Q: How does a small protein grip a surface that mixes greasy side chains, charges and exposed backbone? The target is a GNAT family acetyltransferase from Flavobacterium branchiophilum: MKILPASILDIPSMLSVFEHAVLDISTHFYSKNQLKIWASSMNNTSKWHQIIEQQVVLLAYEHENVLGFVTLDHPTTIDLLYVLPRFQRQGVATQLFVAIEQIIL

The starting binder has 84 residues: MSEEKKEKEIKTADEFRERYGPIDPKKPPPISPEEKKELESIMKEILKKSSSKLKKAKKLLFKAFLNGGITLDDLLEILDYLDS

Predicted structure:
């Protein structure tokens, strides 16, 4: 697995990761409809273009598949960190966090 | 579309914006004030027990979680790493 900077070409994969991760959230805190609305809120690619242009964005790659991503809004705010549900709790989120923490230093 | 019979059934982000105004992707759906207070109390206790270096890392993660930017599963994974 590699941690690489994102480009605008990665937006479709980032949208897919965000949508799958949000829809898989436990309904203990949120209803299914709330999760669907939240996942749909980022279908606007202009918001993702702004994130790529304004934030530090890193991707977790394996065999050209995006497993997860993290975004850092200046100077030290973690804005988004999402991992595909089937790769959760396997160290992907940790590696994304460690990479961002290195940039903060 | 037949689902127009229910005003509360929203199928797209555009329909949501029409009824409730702009969607802020950094705001999670609301949780009860009681649940939020419990989460903040737990977070405060975790920070109190942490070294100053770990406090910095944990504050970044807790802020992201409260703003809806990270899932609970990913938060817990990173916290386990930090405490290992």
């Amino acid at each position: 697995m590699k941690i690489l900077p994102a480009s605008i070409l990665d937006i479709p994969s980032m949208l897919s990761v965000f949508e799958h991760a949000v829809l898989d959230i436990s309904t203990h805190f949120y209803s299914k409809n709330q999760l669907k609305i939240w996942a749909s809120s980022m279908n606007n690619t202009s918001k993702w273009h702004q994130i790529i242009e304004q934030q530090v964005v890193l991707l977790a790659y394996e065999h050209e598949n995006v497993l997860g991503f993290v975004t850092l809004d200046h100077p030290t705010t973690i804005d988004l960190l999402y991992v595909l549900p089937r790769f959760q709790r396997q160290g992907v989120a940790t590696q994304l966090f460690v990479a961002i923490e290195q940039i903060i230093l | 579309m037949s689902e127009e019979k229910k005003e509360k059934e929203i199928k797209t982000a555009d329909e949501f914006r029409e009824r409730y105004g702009p969607i802020d992707p950094k705001k999670p759906p609301p949780i009860s004030p009681e649940e939020k207070k419990e989460l903040e109390s737990i977070m405060k206790e975790i920070l109190k027990k942490s070294s100053s270096k770990l406090k910095k890392a944990k504050k970044l993660l807790f802020k992201a979680f409260l703003n809806g930017g990270i899932t609970l599963d990913d938060l817990l994974e990173i916290l386990d790493y930090l405490d290992s």

A: It has to cover the nonpolar patches while giving buried polar groups a partner. All structures and binding effects here are model predictions, and experiments might show otherwise.

Q: The first mutant carries Pro30Asp and Leu82Val. The binder's loop proline grazes target Tyr30, and its helical leucine grazes target Phe97. What happens?

A: Predicted affinity decreases sharply, and no reliable pose emerges. Such faint contacts don't explain that, though the loop may need proline's stiffness.

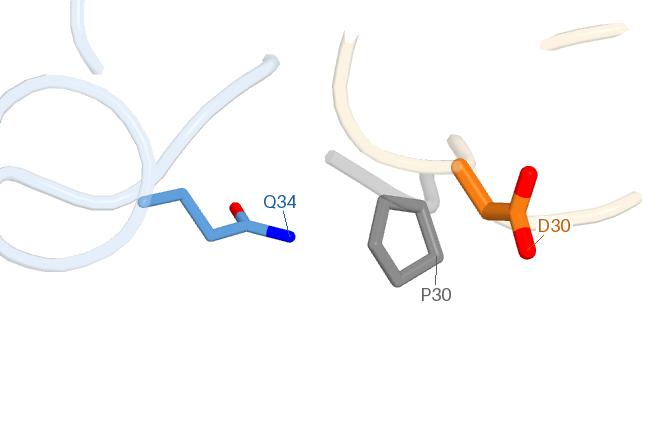
Pro30Asp near target Gln34, with the old side chain gray, the new one orange and target residues blue. Here and below, any dashes link polar atoms that lie close in one sampled model; the text counts only contacts that most of the models share.

Q: Next come Ile23Leu, in a loop against target Ser41, and Leu60Phe, in the fourth helix against target Thr76.

A: The pair is predicted to impair binding severely. Leu23 keeps its contact, but Phe60 lies along target Ile78 to Leu81 and against Phe97. The binder shifts and loses a backbone hydrogen bond to target Tyr82, perhaps to accommodate the ring.

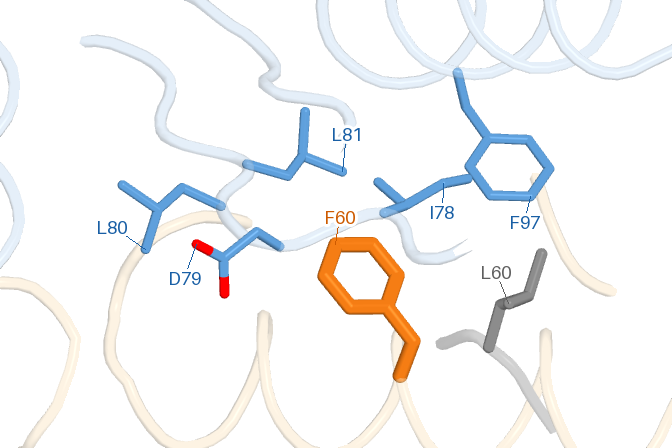
Leu60Phe with target Ile78 to Leu81 and Phe97, the old binder overlaid on the new pose.

Q: What about Pro25Leu with Glu77Thr? The loop proline touches target Met42, while the helical glutamate hydrogen-bonds to the target's backbone from Arg89 to Thr94.

A: The predicted effect is strongly negative, leaving no trustworthy pose. Backbone NH groups suit a carboxylate, and threonine probably cannot stand in, although either substitution could be responsible.

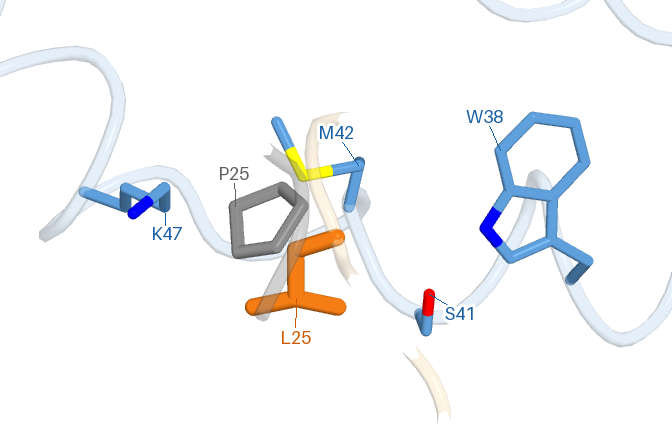
Pro25Leu among target Trp38, Ser41, Met42 and Lys47.

Q: Suppose that proline changes as Pro25Tyr, together with Ala64Trp, where the helical alanine rests on target Ile78.

A: Predicted affinity falls steeply, and the placement is uncertain. Both substitutions add bulk where small residues fit, so crowding is plausible.

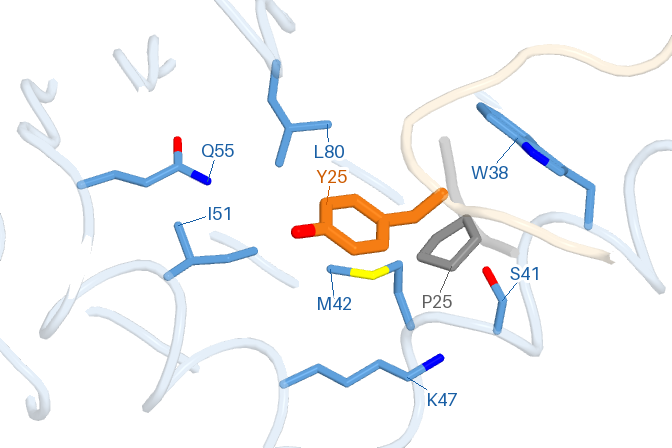
Pro25Tyr with target neighbours including Trp38, Ser41, Met42 and Lys47.

Q: And Ala13Gln with Leu61Arg? Both sit in helices, the alanine without a lasting contact and the leucine against target Phe97.

A: These are predicted to impair binding greatly, with no dependable pose. Putting a charge into a nonpolar contact may be the cost.

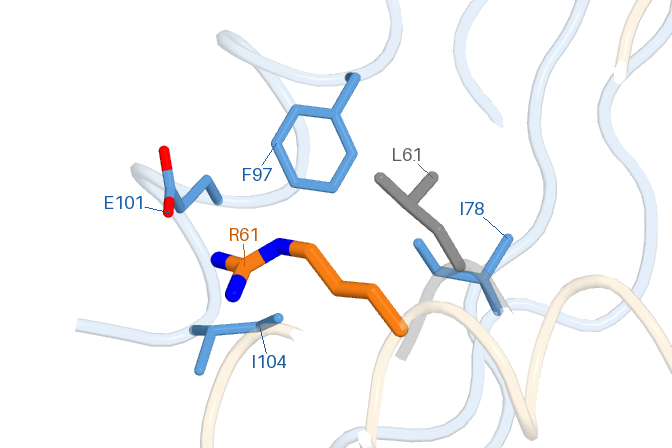
Leu61Arg near target Ile78, Phe97, Glu101 and Ile104, overlaid on the earlier design's pose.

Q: Consider Thr12Ser, at a loop position with no steady contact, and Ala57Tyr, where the fourth helix meets target Phe97.

A: Predicted affinity increases, and this mutant becomes the incumbent. Ser12 only brushes target Ile37. Tyr57 covers target Phe97, Glu101 and Ile104 and hydrogen-bonds to Glu101, so a ring with a polar tip seems suited to this mixed patch. Binder Asp24 also gains bonds to target Trp38 and Lys47. Neither substitution appears alone, so the credit is unresolved.

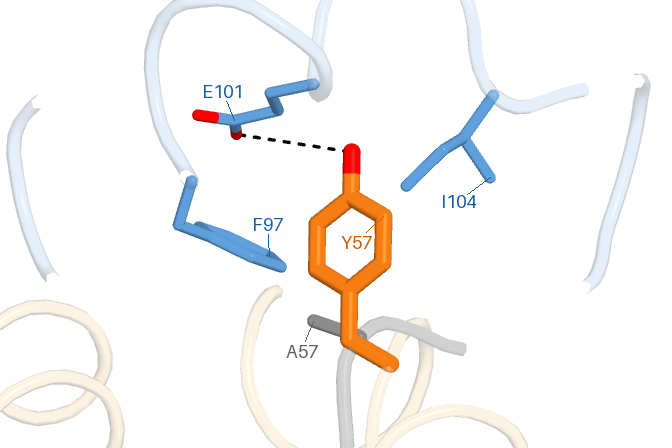
Ala57Tyr beside target Phe97, Glu101 and Ile104.

Q: On that incumbent, what do Lys53Asp and Leu60Met do? The helical lysine forms a salt bridge with target Glu101, and the leucine touches target Thr76, Ile78 and Ile104.

A: The predicted effect is large and negative. Asp53 loses the bridge, Met60 settles on target Thr77 and Ile78, and binder Tyr57 stops packing against Glu101. Repulsion between the acids is a likely contributor.

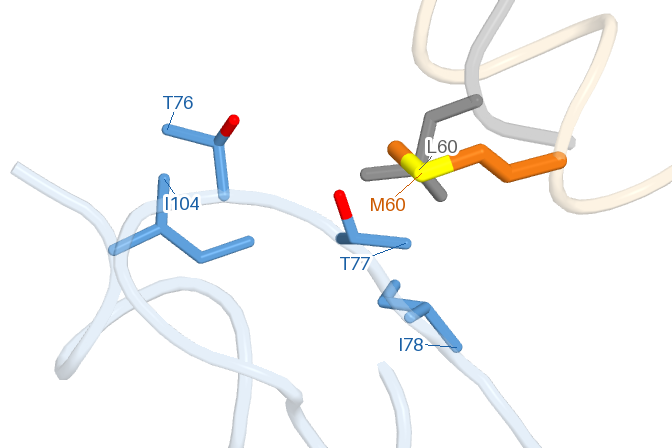
Leu60Met near target Thr76, Thr77, Ile78 and Ile104.

Q: The next mutant has Ser12Trp and Glu77Phe. The serine skims target Ile37, and the glutamate holds the target backbone around Gly91.

A: Predicted affinity decreases drastically, and no credible pose remains. Phenylalanine cannot replace those hydrogen bonds, which fits the threonine result, though the tryptophan may also interfere.

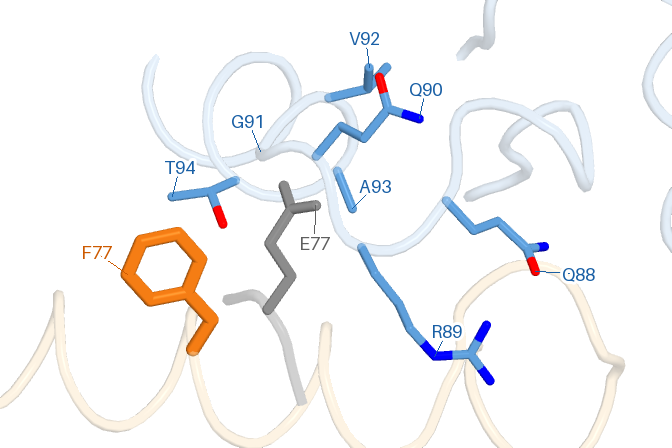
Glu77Phe beside the target stretch from Gln88 to Thr94.

Q: How about Asp24Tyr with Pro25Tyr? The aspartate pairs with target Lys47, the proline nestles among target Phe18, Ser41, Lys47 and Trp48, and both bond to target Trp38 through their backbone.

A: Together they are predicted to impair binding heavily. Tyr24 merely grazes Trp38, and Tyr25 has no steady partner. This loop apparently needs its compact shape as well as its charge.

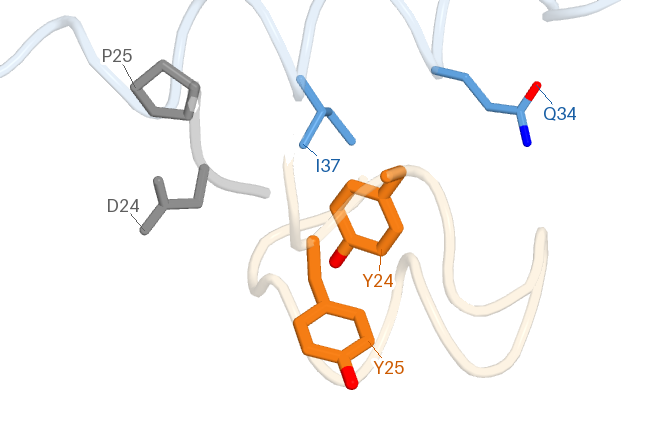
Asp24Tyr and Pro25Tyr with target Gln34 and Ile37, the old binder overlaid on the new pose.

Q: Now Lys27Arg, at a loop position just touching target Trp38, and Lys53Glu, at the bridge to target Glu101.

A: A large decrease in affinity is predicted. Arg27 stays peripheral, Glu53 finds no partner, and binder Asp24 loses its bonds. Both acids at position 53 accompany heavy losses, suggesting that negative charge is unwelcome there.

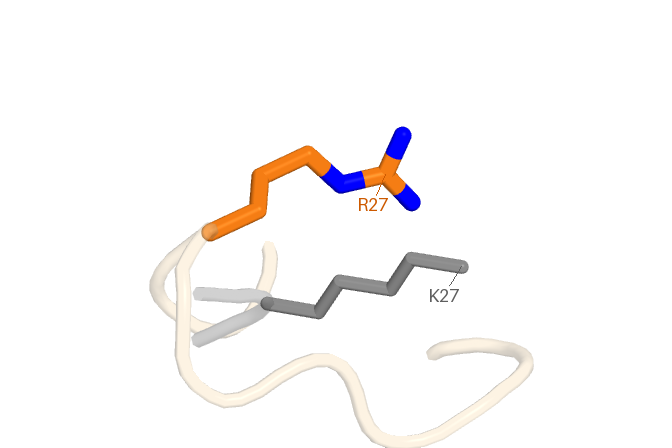
Lys27Arg, with no target residue close enough to draw.

Q: What of Lys11Gln and Lys27Glu, whose loop lysines lightly touch target Asn33 and Trp38 respectively?

A: The predicted effect is strongly negative. Gln11 gains a backbone hydrogen bond to Asn33 and Glu27 still grazes Trp38, while binder Asp24 loses its bond to that tryptophan. These small changes hardly explain the drop.

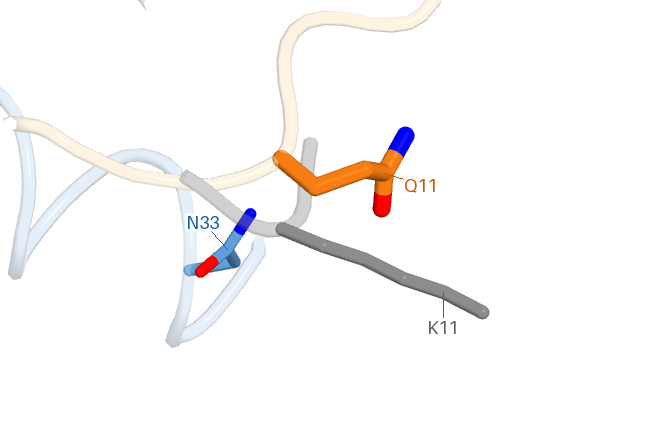
Lys11Gln beside target Asn33.

Q: Take Leu60Ile with Asp74Glu. The leucine sits on target Thr76, Ile78 and Ile104. The helical aspartate lies against target Leu81, Val83 and Ala93, bonding to the Val83 backbone.

A: Predicted affinity decreases. Ile60 keeps the same partners, while Glu74 reaches target Gln88 and gives up the backbone bond. The longer acid may overshoot its niche.

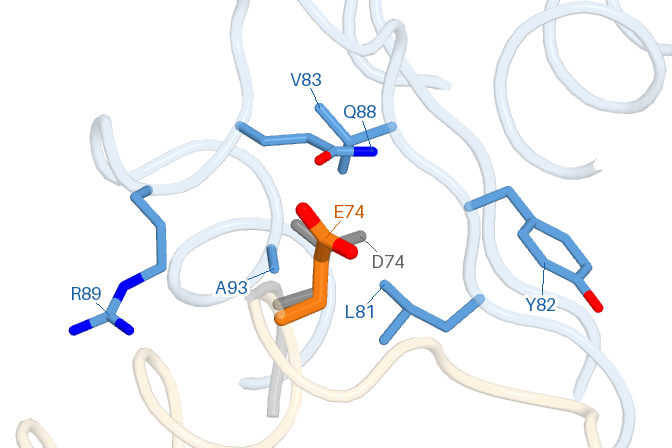
Asp74Glu among target residues including Leu81, Val83, Gln88 and Ala93.

Q: And Leu60Glu at that same leucine, with Leu82Gln, where the old side chain now rests on target Phe97?

A: Binding is predicted to be greatly impaired. Glu60 bonds to the target Ile78 backbone but leaves Ile104, Gln82 stays on Phe97, and binder Pro25 loses much of its packing. Polar groups may be poor covers for these greasy residues, particularly an acid near target Glu101.

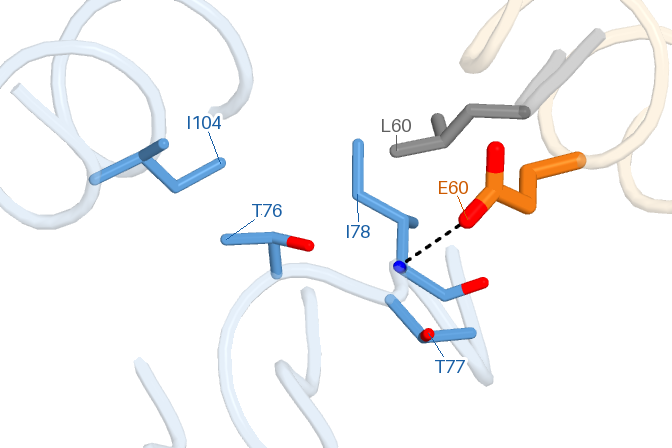
Leu60Glu near target Thr76, Thr77, Ile78 and Ile104.

Q: What if the leucine changes as Leu60Arg, alongside Ile70Met, a loop position touching target Leu81?

A: This mutant is predicted to improve binding and becomes the incumbent. Arg60 lies across target Ile78 and Ile104 and forms a salt bridge with Glu101, while Met70 stays on Leu81. Arginine's hydrocarbon stem and charged tip plausibly suit this patch, but methionine may contribute too.

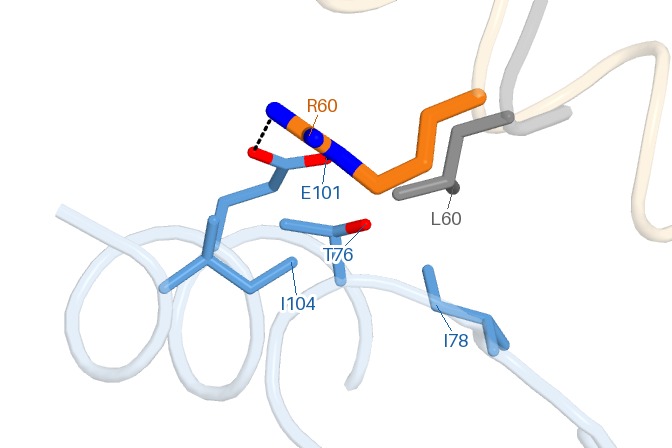
Leu60Arg with target Thr76, Ile78, Glu101 and Ile104.

Q: From there, consider Lys8Ile and Asp24Thr. The lysine, in the first helix, hydrogen-bonds to target Phe29 and Ser31 and touches Gln34. The aspartate holds target Trp38 and Lys47.

A: The predicted effect is negative. Ile8 makes no lasting contact, and Thr24 only skims target Ser41. Losing either polar anchor could account for it.

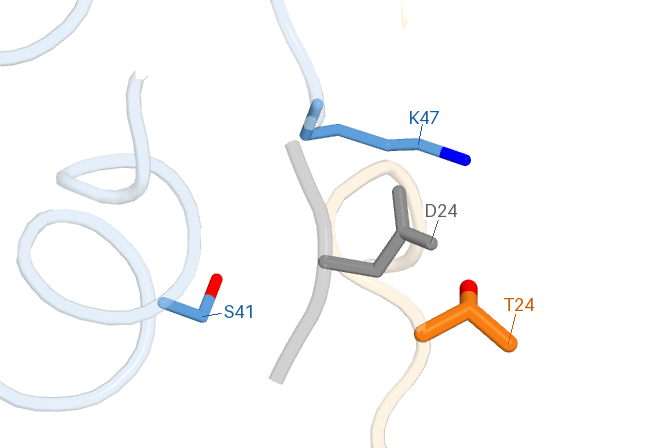
Asp24Thr near target Ser41 and Lys47.

Q: Next are Pro29Gln and Gly69Asn, both in loops. The proline fits against target Tyr30, Gln34 and Trp38, and the glycine pairs backbone to backbone with target Leu81.

A: Predicted affinity drops a long way. Asn69 keeps the pairing and adds a hydrogen bond to target Asp79. Gln29 bonds to Tyr30 through its backbone but abandons the packing, and binder Phe16 leaves Trp38. The new bonds apparently cannot repay the lost aromatic contacts.

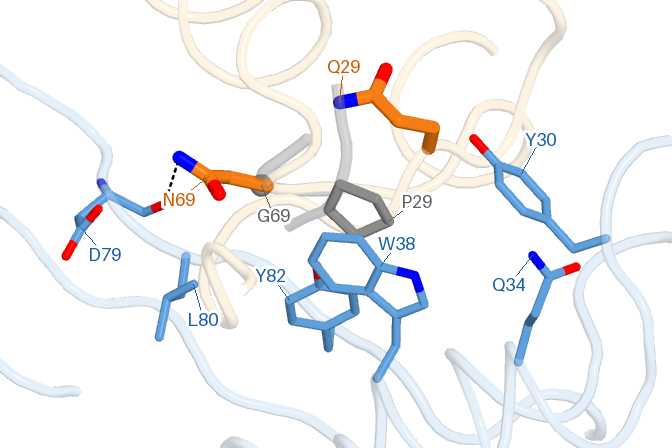
Pro29Gln and Gly69Asn with target Tyr30, Gln34, Trp38, Asp79, Leu80 and Tyr82.

Q: How do Pro28Leu and Arg60Phe fare? The loop proline lies on target Trp38, and the arginine spans target Ile78, Glu101 and Ile104.

A: They are predicted to impair binding severely. Leu28 loses contact, and Phe60 moves onto target Ile78 to Leu81. The pose shifts, as with the earlier Phe60, suggesting that the ring pulls the binder out of place.

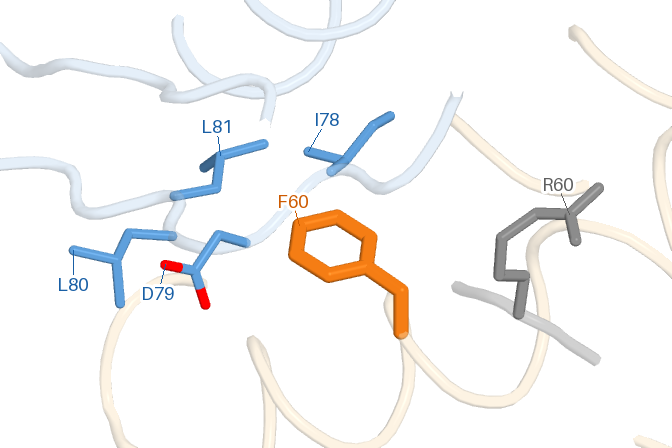
Arg60Phe with target Ile78 to Leu81, the old binder overlaid on the new pose.

Q: What about Lys63Glu, at a helical position brushing target Thr77, with Asp74Glu against target Leu81, Val83 and Ala93?

A: Predicted affinity decreases. Glu63 has no steady partner, and Glu74 adds a hydrogen bond to target Gln88. Both Glu74 mutants fall behind, hinting that the shorter acid fits better, though each has another substitution.

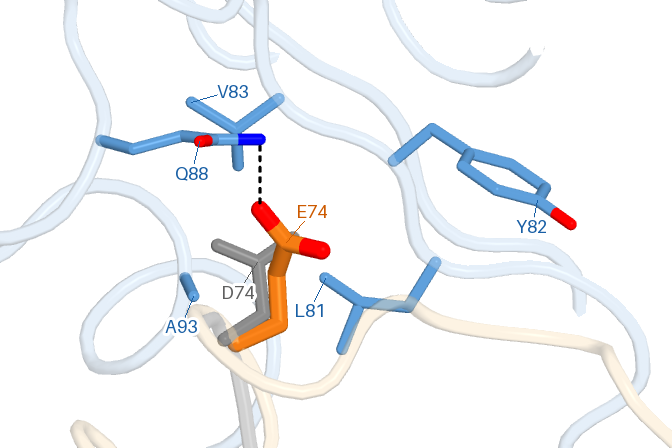
Asp74Glu near target Leu81, Tyr82, Val83, Gln88 and Ala93.

Q: And Arg60Met, at the bridge to target Glu101, with Tyr81Arg, where the helical tyrosine covers target Thr94 and Val98?

A: Predicted affinity is essentially unchanged, and the incumbent stays. Met60 touches target Thr76, Ile78 and Ile104, while Arg81 keeps only Thr94. Unless the substitutions offset each other, the bridge is dispensable and a long, flexible chain suffices. That also casts suspicion on Asp53 in the earlier Met60 mutant.

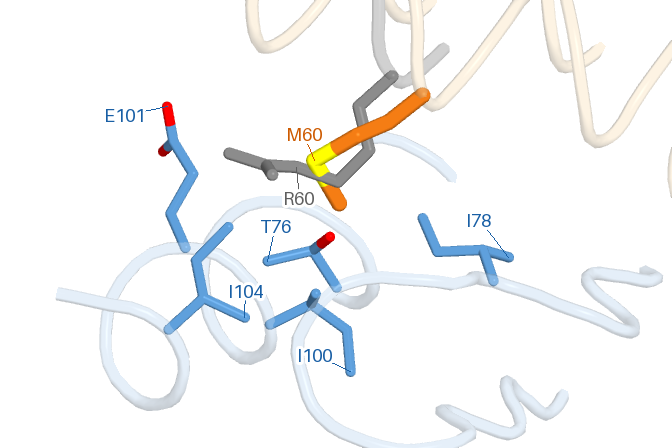
Arg60Met among target Thr76, Ile78, Ile100, Glu101 and Ile104.

Q: Which design is best overall?

A: The one carrying Thr12Ser, Ala57Tyr, Leu60Arg and Ile70Met. It is predicted to bind far better than the start, with a confidently modelled interface: MSEEKKEKEIKSADEFRERYGPIDPKKPPPISPEEKKELESIMKEILKKSSSKLKKYKKRLFKAFLNGGMTLDDLLEILDYLDS

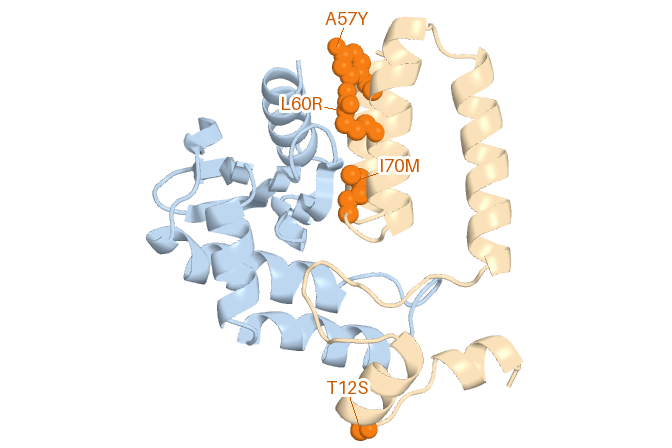
The final complex, with the target pale blue, the binder pale orange and the changed side chains as orange spheres.

Q: So what does this target want from a binder?

A: With substitutions always paired, individual preferences are inferences. The predictions favor binder Glu77 against the target backbone from Arg89 to Thr94, the short acid Asp74 beside target Val83, and Gly69 paired with target Leu81. Around target Ile78, Phe97, Glu101 and Ile104, they favor tyrosine at binder position 57, a long flexible residue such as arginine at 60, leucine at 61 and a small residue at 64.

Elsewhere they favor binder Lys8 by target Phe29, Asp24 paired with target Lys47, and prolines at 25, 28 and 29, fitted against aromatic target residues such as Trp38 and Trp48. They disfavor acids at binder positions 53 and 60, phenylalanine at 60, bulky replacements in the proline-rich loop, and trading snug packing for extra hydrogen bonds.